# Designing a minibinder for a Cohnella YugN family protein

Target, a YugN family protein from Cohnella (possibly one domain of it): MLLENTGLVGVRSDLGHLDDSCDKLGFVRWQWEYRRATYDLKLHDRPSGNDYFLRMATRAIEGKLENPDAVLEIESVYIGRATFPHGMEYESKIPDAVMGIANQRMQELKKLLS

Starting binder: GLRKIEFFPPHGGLTVILPAESEEEIKEMGLLFEEMIEDFKEKLKDLPLGSKERKKVIKEIVKKYEKKFEELMKKLGKNEKPELKVFNKDLRNF

The two are predicted to dock like this:
């Protein structure tokens, strides 16, 4: 599910600050390459037993990801249901409790990146 | 209904996107994906980062599994081509 009104799309930060800010909030960087990174937050839903990932896709607009001074831009934010093994699908409804935590973490991230 | 499933290794660097209609299909696709990940791990463990041999082996494994995923899609009655993308040409995390 694409999240369009998060206030995070278009936000820019250097890699070092983005890594530190995301790490404080439990995000893990995935799919690292020289110009692209995704930051994933795992969210467990106890009632269903499902895991969900809040994912931020980013791109380097200046420099490369090997350099902490590279400037990254958040291009999209989305949330999906984890499937076994190693899969993610984005069409299932996200539980309200999971969305609540996701929104709280995104608000905290916006403060850290402001 | 038909769902696009995005598969990732634990360390990033590539994805495979496949259409699936059931949890059983997702599991079968995921098992083939795990086979590919183990093939990368086994064949890259002794190849230096940046070497020509490492890049050659990566291309060979990608080609091998693009074909295997395409065959799996045909077996499942799907006409879509698998979307295998390699973001890190050296797969530094393997």
């Amino acid at each position: 599910m694409l999240l369009e009104n998060t206030g995070l799309v278009g936000v820019r930060s250097d890699l070092g600050h983005l890594d530190d800010s995301c790490d404080k909030l439990g995000f893990v960087r995935w799919q690292w390459e020289y110009r692209r990174a995704t930051y994933d937050l795992k969210l467990h839903d106890r009632p269903s037993g499902n895991d969900y990932f809040l994912r931020m896709a980013t791109r380097a607009i200046e420099g490369k990801l090997e350099n902490p001074d590279a400037v990254l831009e958040i291009e999209s934010v989305y949330i999906g249901r984890a499937t076994f093994p190693h899969g993610m699908e984005y069409e299932s409804k996200i539980p309200d409790a999971v969305m609540g935590i996701a929104n709280q973490r995104m608000q905290e991230l916006k403060k850290l990146l402001s | 209904g038909l769902r696009k499933i995005e598969f990732f290794p634990p360390h990033g660097g590539l994805t495979v996107i496949l259409p699936a209609e059931s949890e059983e299909e997702i599991k079968e696709m995921g098992l083939l994906f795990e086979e590919m990940i183990e093939d990368f791990k086994e064949k890259l463990k002794d190849l230096p980062l940046g070497s020509k041999e490492r890049k050659k082996v990566i291309k060979e494994i990608v080609k091998k599994y693009e074909k295997k995923f395409e065959e799996l899609m045909k077996k499942l009655g799907k006409n879509e081509k698998p979307e295998l993308k390699v973001f890190n040409k050296d797969l530094r995390n393997f």

All structures and effects on binding here are computed predictions, and none has been measured.

## Trial 1: E34->L

E34, in the binder's first helix, rests against target loop residues P85 and H86. The predicted effect of E34->L on affinity is beneficial, and the variant becomes the incumbent, the best design so far.

L34 keeps only the P85 contact, but binder F7 now reaches P85 too, and binder K27 and L31 meet target F84. Leucine probably suits this largely nonpolar loop better than a charged carboxylate does.

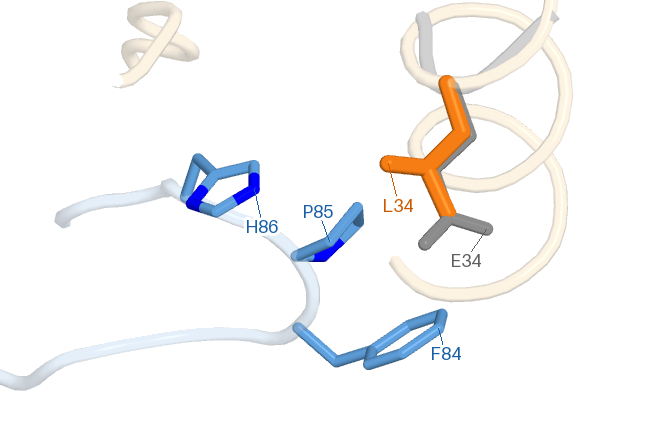
E34->L beside target F84, P85 and H86, with the old side chain gray, the new one orange and target residues blue. In every panel, a dashed line is a polar contact in that particular model; the text counts only contacts that most of the models share.

## Trial 2: P10->F, G13->V, F87->R

All three changes fall in binder loops. P10 lies against target W30 and H86, G13 grazes target Q31 and W32, and F87 contacts target E33. The variant is flagged as probably far looser than the incumbent in the prediction.

It has no reliable placement on the target. Replacing proline and glycine may distort their loop, but the loss cannot be assigned to any one change.

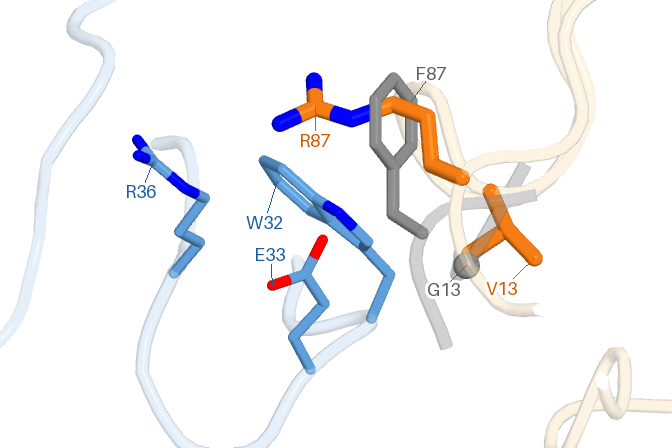
F87->R and G13->V near target W32, E33 and R36.

## Trial 3: F8->V

Binder F8, just past the first strand, touches target R55, H86 and G87 and shares a backbone hydrogen bond with H86. If F8->V is introduced, binding is expected to weaken.

V8 keeps the hydrogen bond but otherwise contacts only target Q31, and binder L31 leaves target F84. In this setting, valine seems too small to replace the ring's packing.

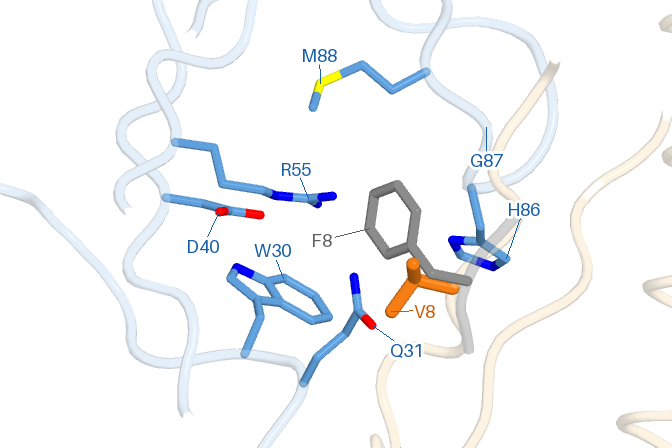
F8->V among target W30, Q31, R55, H86 and G87.

## Trial 4: P10->A, G12->Y

In the same binder loop, P10 sits against target W30 and H86, while G12 brushes target Q31 and W32. The variant's predicted grip is far looser than before.

No dependable bound structure emerges. As in trial 2, a proline and a glycine go together, so the loop may need the rigidity of one, the backbone freedom of the other, or both.

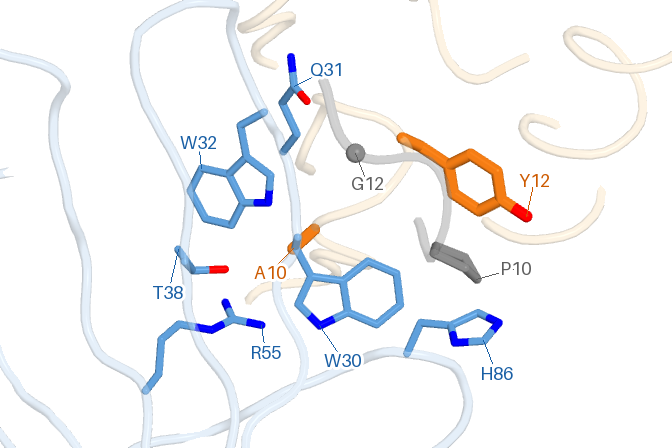
P10->A and G12->Y, laid onto the incumbent's pose, near target W30, Q31, W32 and H86.

## Trial 5: R92->V

R92, in the binder's C-terminal loop, leans on target Y34 and forms a salt bridge with target E66. No effect on affinity is expected from R92->V, and the incumbent stays.

V92 gives up the salt bridge and lies against target E33 and Y34. Among other shifts, binder F8 gains a backbone hydrogen bond to target W30, and binder K27 leaves target F84. Gains and losses may simply cancel.

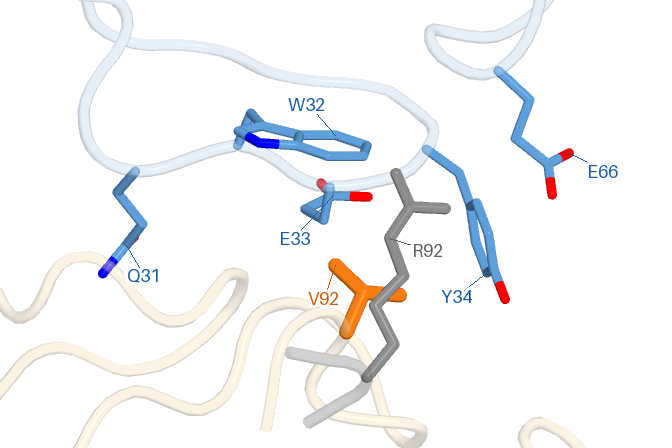
R92->V near target E33, Y34 and E66.

## Trial 6: R92->K

The incumbent still has R92, touching target Y34 and paired with target E66. The prediction flags R92->K as probably looser than the incumbent.

K92 retains both interactions, so the contacts do not explain the loss. Since valine is tolerated, positive charge here appears neither necessary nor sufficient.

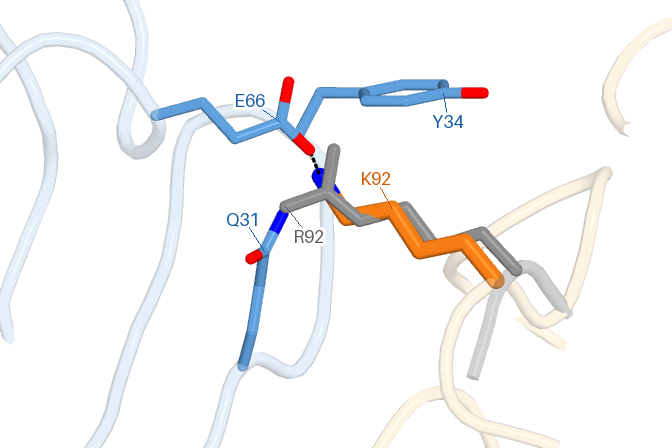
R92->K near target Y34 and E66.

## Trial 7: F8->V, H11->M, R92->V

Binder F8 contacts target R55, H86 and G87, loop residue H11 only skims target Q31, and R92 engages target Y34 and E66. With all three changes, binding is predicted to improve, and this variant becomes the incumbent.

V8 keeps its backbone bond with H86, adds one to target W30, and nestles against W30, Q31 and R55. The backbones of binder P9, M11 and L14 now hydrogen-bond to Q31, while V92 touches target E33 and Y34. Binder P10 loses target H86, and binder K27 loses target F84.

The loop seems to settle around Q31, which may explain the gain. F8->V alone is unfavorable, R92->V alone is neutral and H11->M is never tried alone, so the credit belongs to the combination.

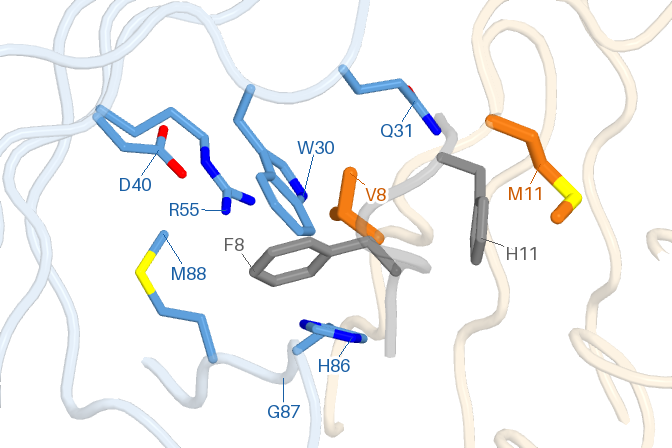
F8->V and H11->M near target W30, Q31, R55 and H86.

## Trial 8: F33->L

Binder F33, in the first helix, presses against target P85 and H86. The F33->L variant's modelled grip is tighter than before, making it the incumbent.

L33 touches only P85, and binder P10 regains target H86. A smaller hydrophobic side chain may leave the helix and loop more room to fit around this part of the target.

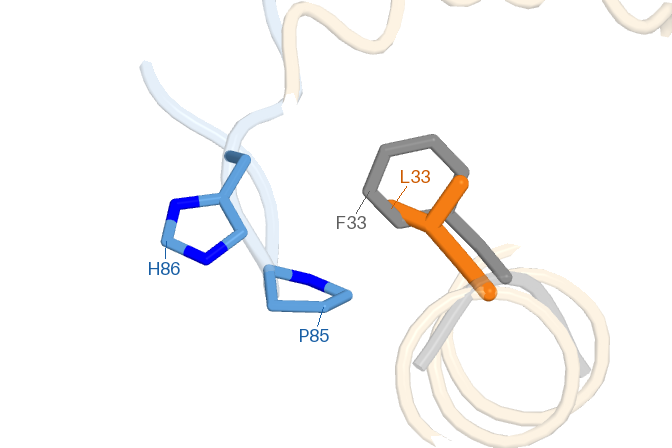
F33->L beside target P85 and H86.

## Trial 9: F7->Y

F7, in the binder's first strand, covers target P85 and G87. The expected effect of F7->Y on affinity is nil, so it is not kept.

Y7 makes the same contacts, while binder I5 gains target G87 and binder V92 loses target Y34. The added hydroxyl appears to be accommodated without finding a partner on the target.

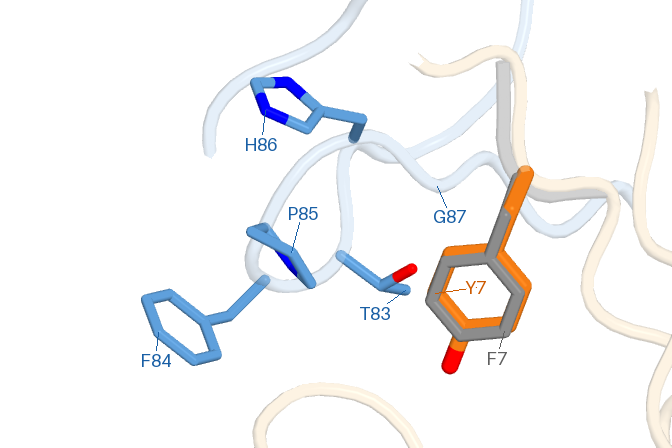
F7->Y beside target P85, H86 and G87.

## Trial 10: F7->Q, E23->D

Binder F7 lies over target P85 and G87, and E23, in the first helix, forms a salt bridge with target R81. The pair is flagged as probably binding far more loosely than the incumbent in the model.

The binder's position becomes uncertain. Glutamine replaces a nonpolar surface with a polar one, and the shorter aspartate may not reach R81. Either could be responsible.

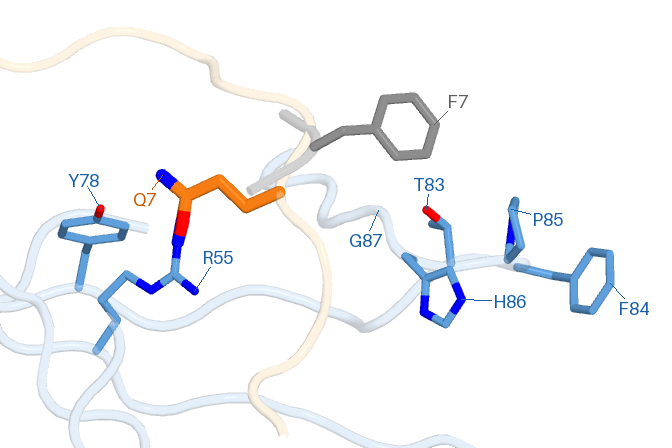
F7->Q near target F84, P85, H86 and G87.

## Trial 11: L31->I

Binder L31, in the first helix, rests on target F84. If L31->I is introduced, binding is expected to stay about the same, and the incumbent stands.

I31 only grazes F84, which suggests that close packing from this position contributes little.

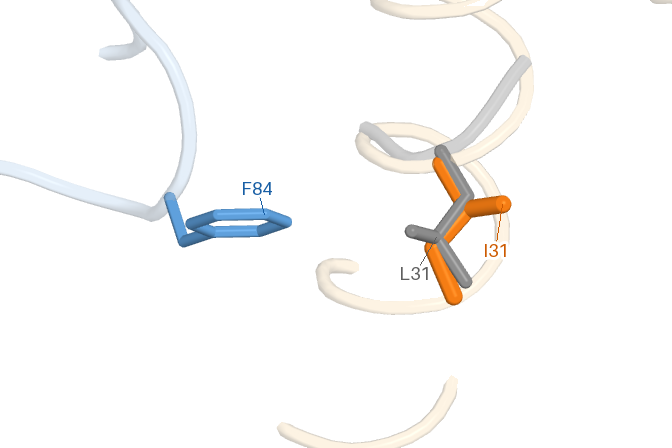
L31->I beside target F84.

## Trial 12: G30->M

Binder G30, in the same helix, is in faint contact with target F84 and P85. The G30->M variant's predicted grip is far looser than before.

No trustworthy complex results, and this time a single change is responsible. Glycine probably lets the helix approach the target loop closely, leaving no space for methionine. A faint contact need not mean a cavity to fill.

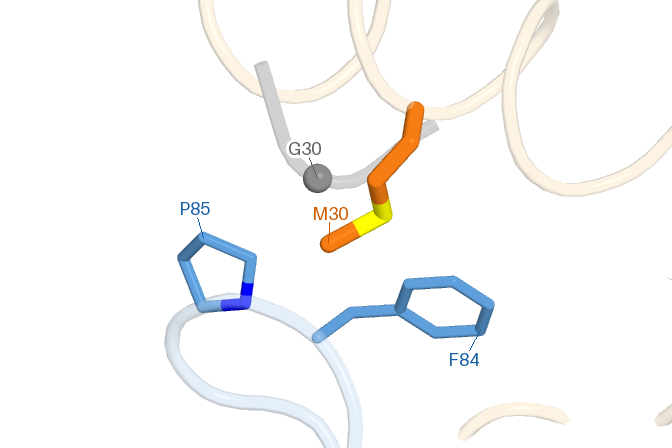
G30->M facing target F84 and P85.

## Trial 13: I5->M, M11->D

Binder I5, in the first strand, touches target E89, and the backbone of binder M11 hydrogen-bonds to target Q31. The predicted effect on affinity is strongly detrimental.

The variant cannot be placed with confidence. Losing a branched side chain that favors strands could matter, as could putting a charge in the loop at Q31, but the trial does not separate them.

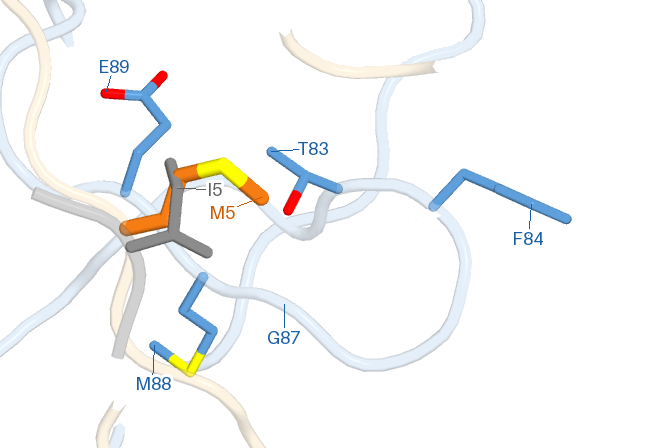
I5->M near target G87, M88 and E89.

## Trial 14: R3->Q, P10->W, G30->Y

R3, in the binder's first strand, contacts target E89 and E91 and sits near the like-charged target R81. Binder P10 meets target W30 and H86, and binder G30 skims target F84 and P85. The prediction flags this set as probably far looser than the incumbent.

No convincing binding mode remains. Given trial 12, tyrosine at position 30 could be enough to cause this, so little can be concluded about the other two changes.

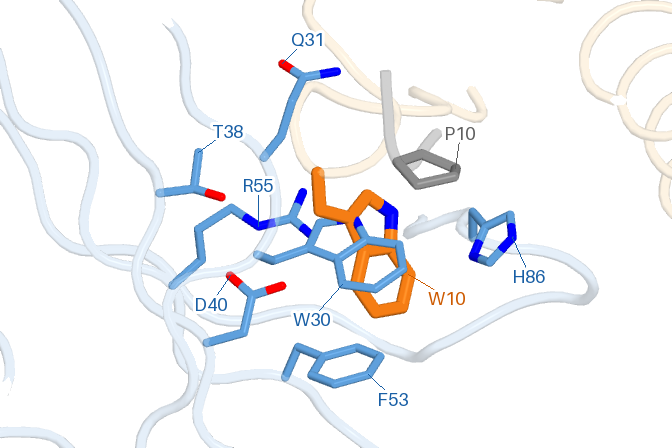
P10->W, laid onto the incumbent's pose, near target W30, Q31, R55 and H86.

## Trial 15: F7->M

Binder F7 again starts against target P85 and G87. With F7->M, binding is predicted to stay about the same, and the change is dropped.

M7 makes only glancing contact with target H86 and G87. An aromatic ring therefore seems dispensable, at least when its replacement is also hydrophobic.

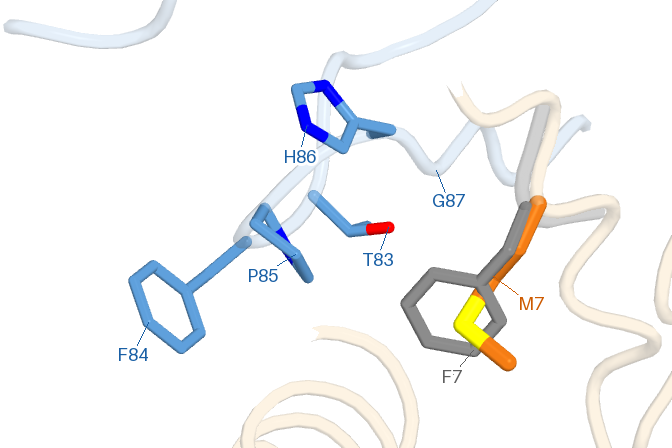
F7->M beside target P85, H86 and G87.

## Trial 16: E6->R

E6, in the binder's first strand, forms a salt bridge with target R55, a hydrogen bond to target Y90 and a backbone hydrogen bond with target M88. The E6->R variant's computed grip is no tighter or looser than before, so E6 stays.

Of these interactions, R6 retains only the backbone bond, and binder P10 loses target H86. That even a charge reversal is tolerated suggests the strand pairing matters more here than the side chain.

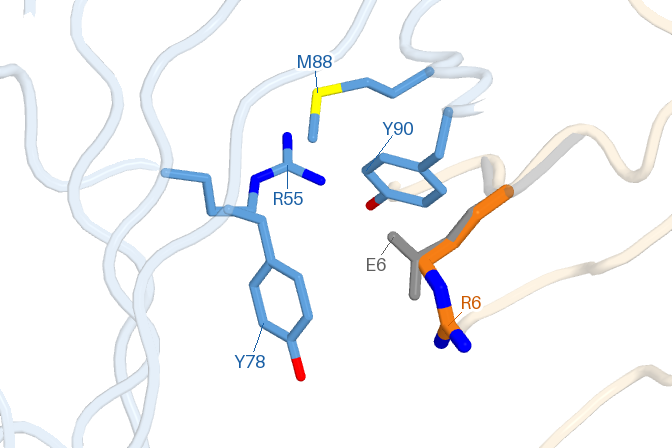
E6->R near target R55, M88 and Y90.

## Trial 17: D90->M

D90, in the binder's C-terminal loop, makes slight contact with target Y34. The predicted effect of D90->M on affinity is strongly detrimental.

M90 lies more fully against Y34, while binder N88 loses its contact there. That exchange hardly explains so large a loss. Aspartate may help hold the loop in shape, as it often does in turns.

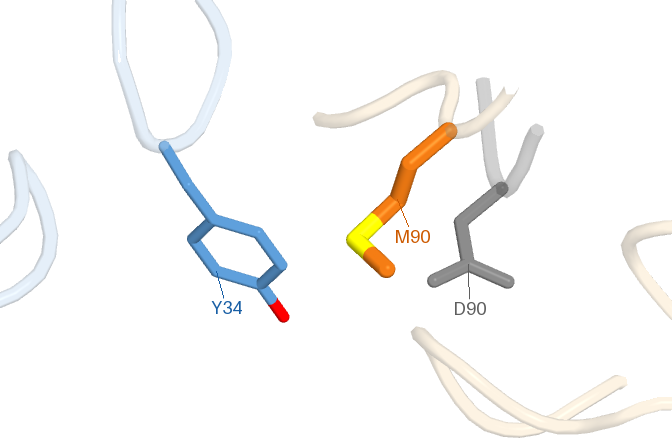
D90->M beside target Y34.

## Trial 18: F7->Y, L33->M

Binder F7 touches target P85 and G87, and binder L33 meets P85 from the helix. The prediction flags the pair as probably tighter than the incumbent, which it replaces.

Y7 and M33 keep those contacts, and binder I5 gains G87. Binder L31 loses target F84, L34 loses P85, and V92 loses target Y34, so the contacts do not account for the gain. Because F7->Y alone is neutral on the same incumbent, L33->M probably contributes, by itself or with Y7. Flexible methionine may fit P85 more comfortably.

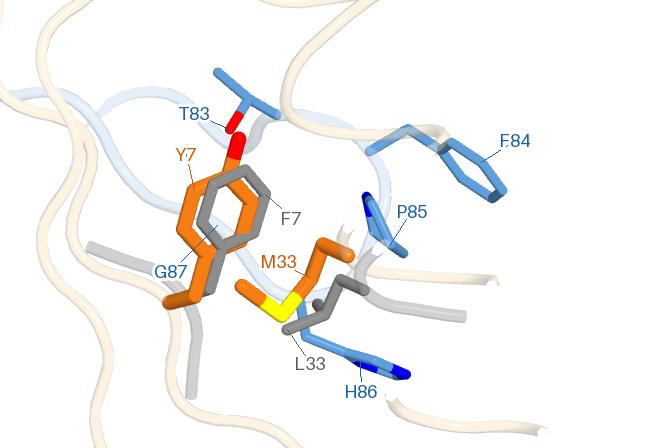
F7->Y and L33->M around target F84, P85, H86 and G87.

## Trial 19: R3->Y, I5->P

In the binder's first strand, R3 touches target E91 and sits near target R81, while I5 lies against target G87 and E89. If both changes are introduced, binding is expected to weaken greatly.

The model finds no reliable arrangement of the two proteins. Proline lacks a backbone NH and could disrupt the strand that pairs with the target, though R3->Y may share the blame.

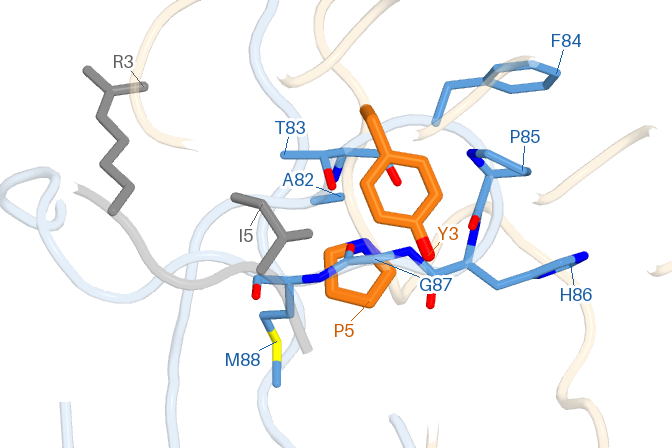
I5->P and R3->Y, laid onto the incumbent's pose, near target T83, G87 and M88.

## The resulting design

The best design is the variant from trial 18: GLRKIEYVPPMGGLTVILPAESEEEIKEMGLLMLEMIEDFKEKLKDLPLGSKERKKVIKEIVKKYEKKFEELMKKLGKNEKPELKVFNKDLVNF

Relative to the start, it carries F7->Y, F8->V, H11->M, F33->M, E34->L and R92->V. It is predicted to bind far better, with a confidently modelled interface.

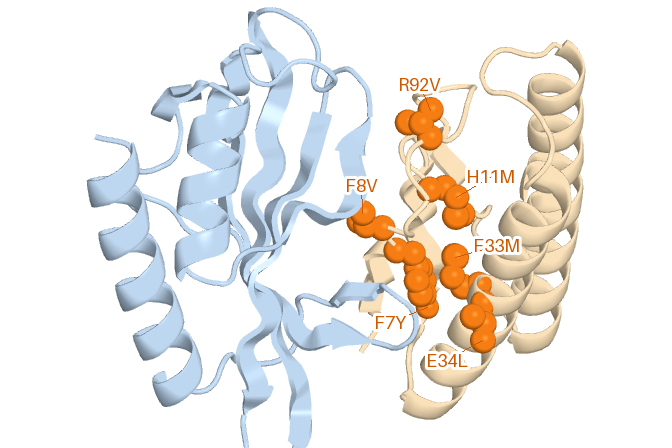
The final complex, with the target pale blue, the binder pale orange and side chains that differ from the start as orange spheres.

## What this target wants from a binder

The predictions favor an interface built on backbone hydrogen bonds. Binder positions 6 and 8 pair with target M88 and H86, V8 also bonds to target W30, and binder P9, M11 and L14 bond to target Q31. Valine at position 8 is favored only alongside M11 and V92. Binder I5, P10, G12 and G13 are best kept, although their replacements fare badly only in combinations.

Around target F84, P85 and G87, the predictions favor hydrophobic side chains: methionine or leucine over phenylalanine at binder position 33, leucine over glutamate at 34, and tyrosine, phenylalanine or methionine at 7. Binder position 30 appears to need the space that glycine leaves.

Salt bridges seem less decisive. Those from binder positions 6 and 92 can go at no predicted cost, while the one from binder E23 to target R81 is never tested alone. The binder's C-terminal loop meets target W32, E33 and Y34, and there the predictions favor keeping D90 and using valine or arginine at 92. They argue against lysine at 92, methionine at 90, bulk at 30 and, less certainly, proline in the pairing strand.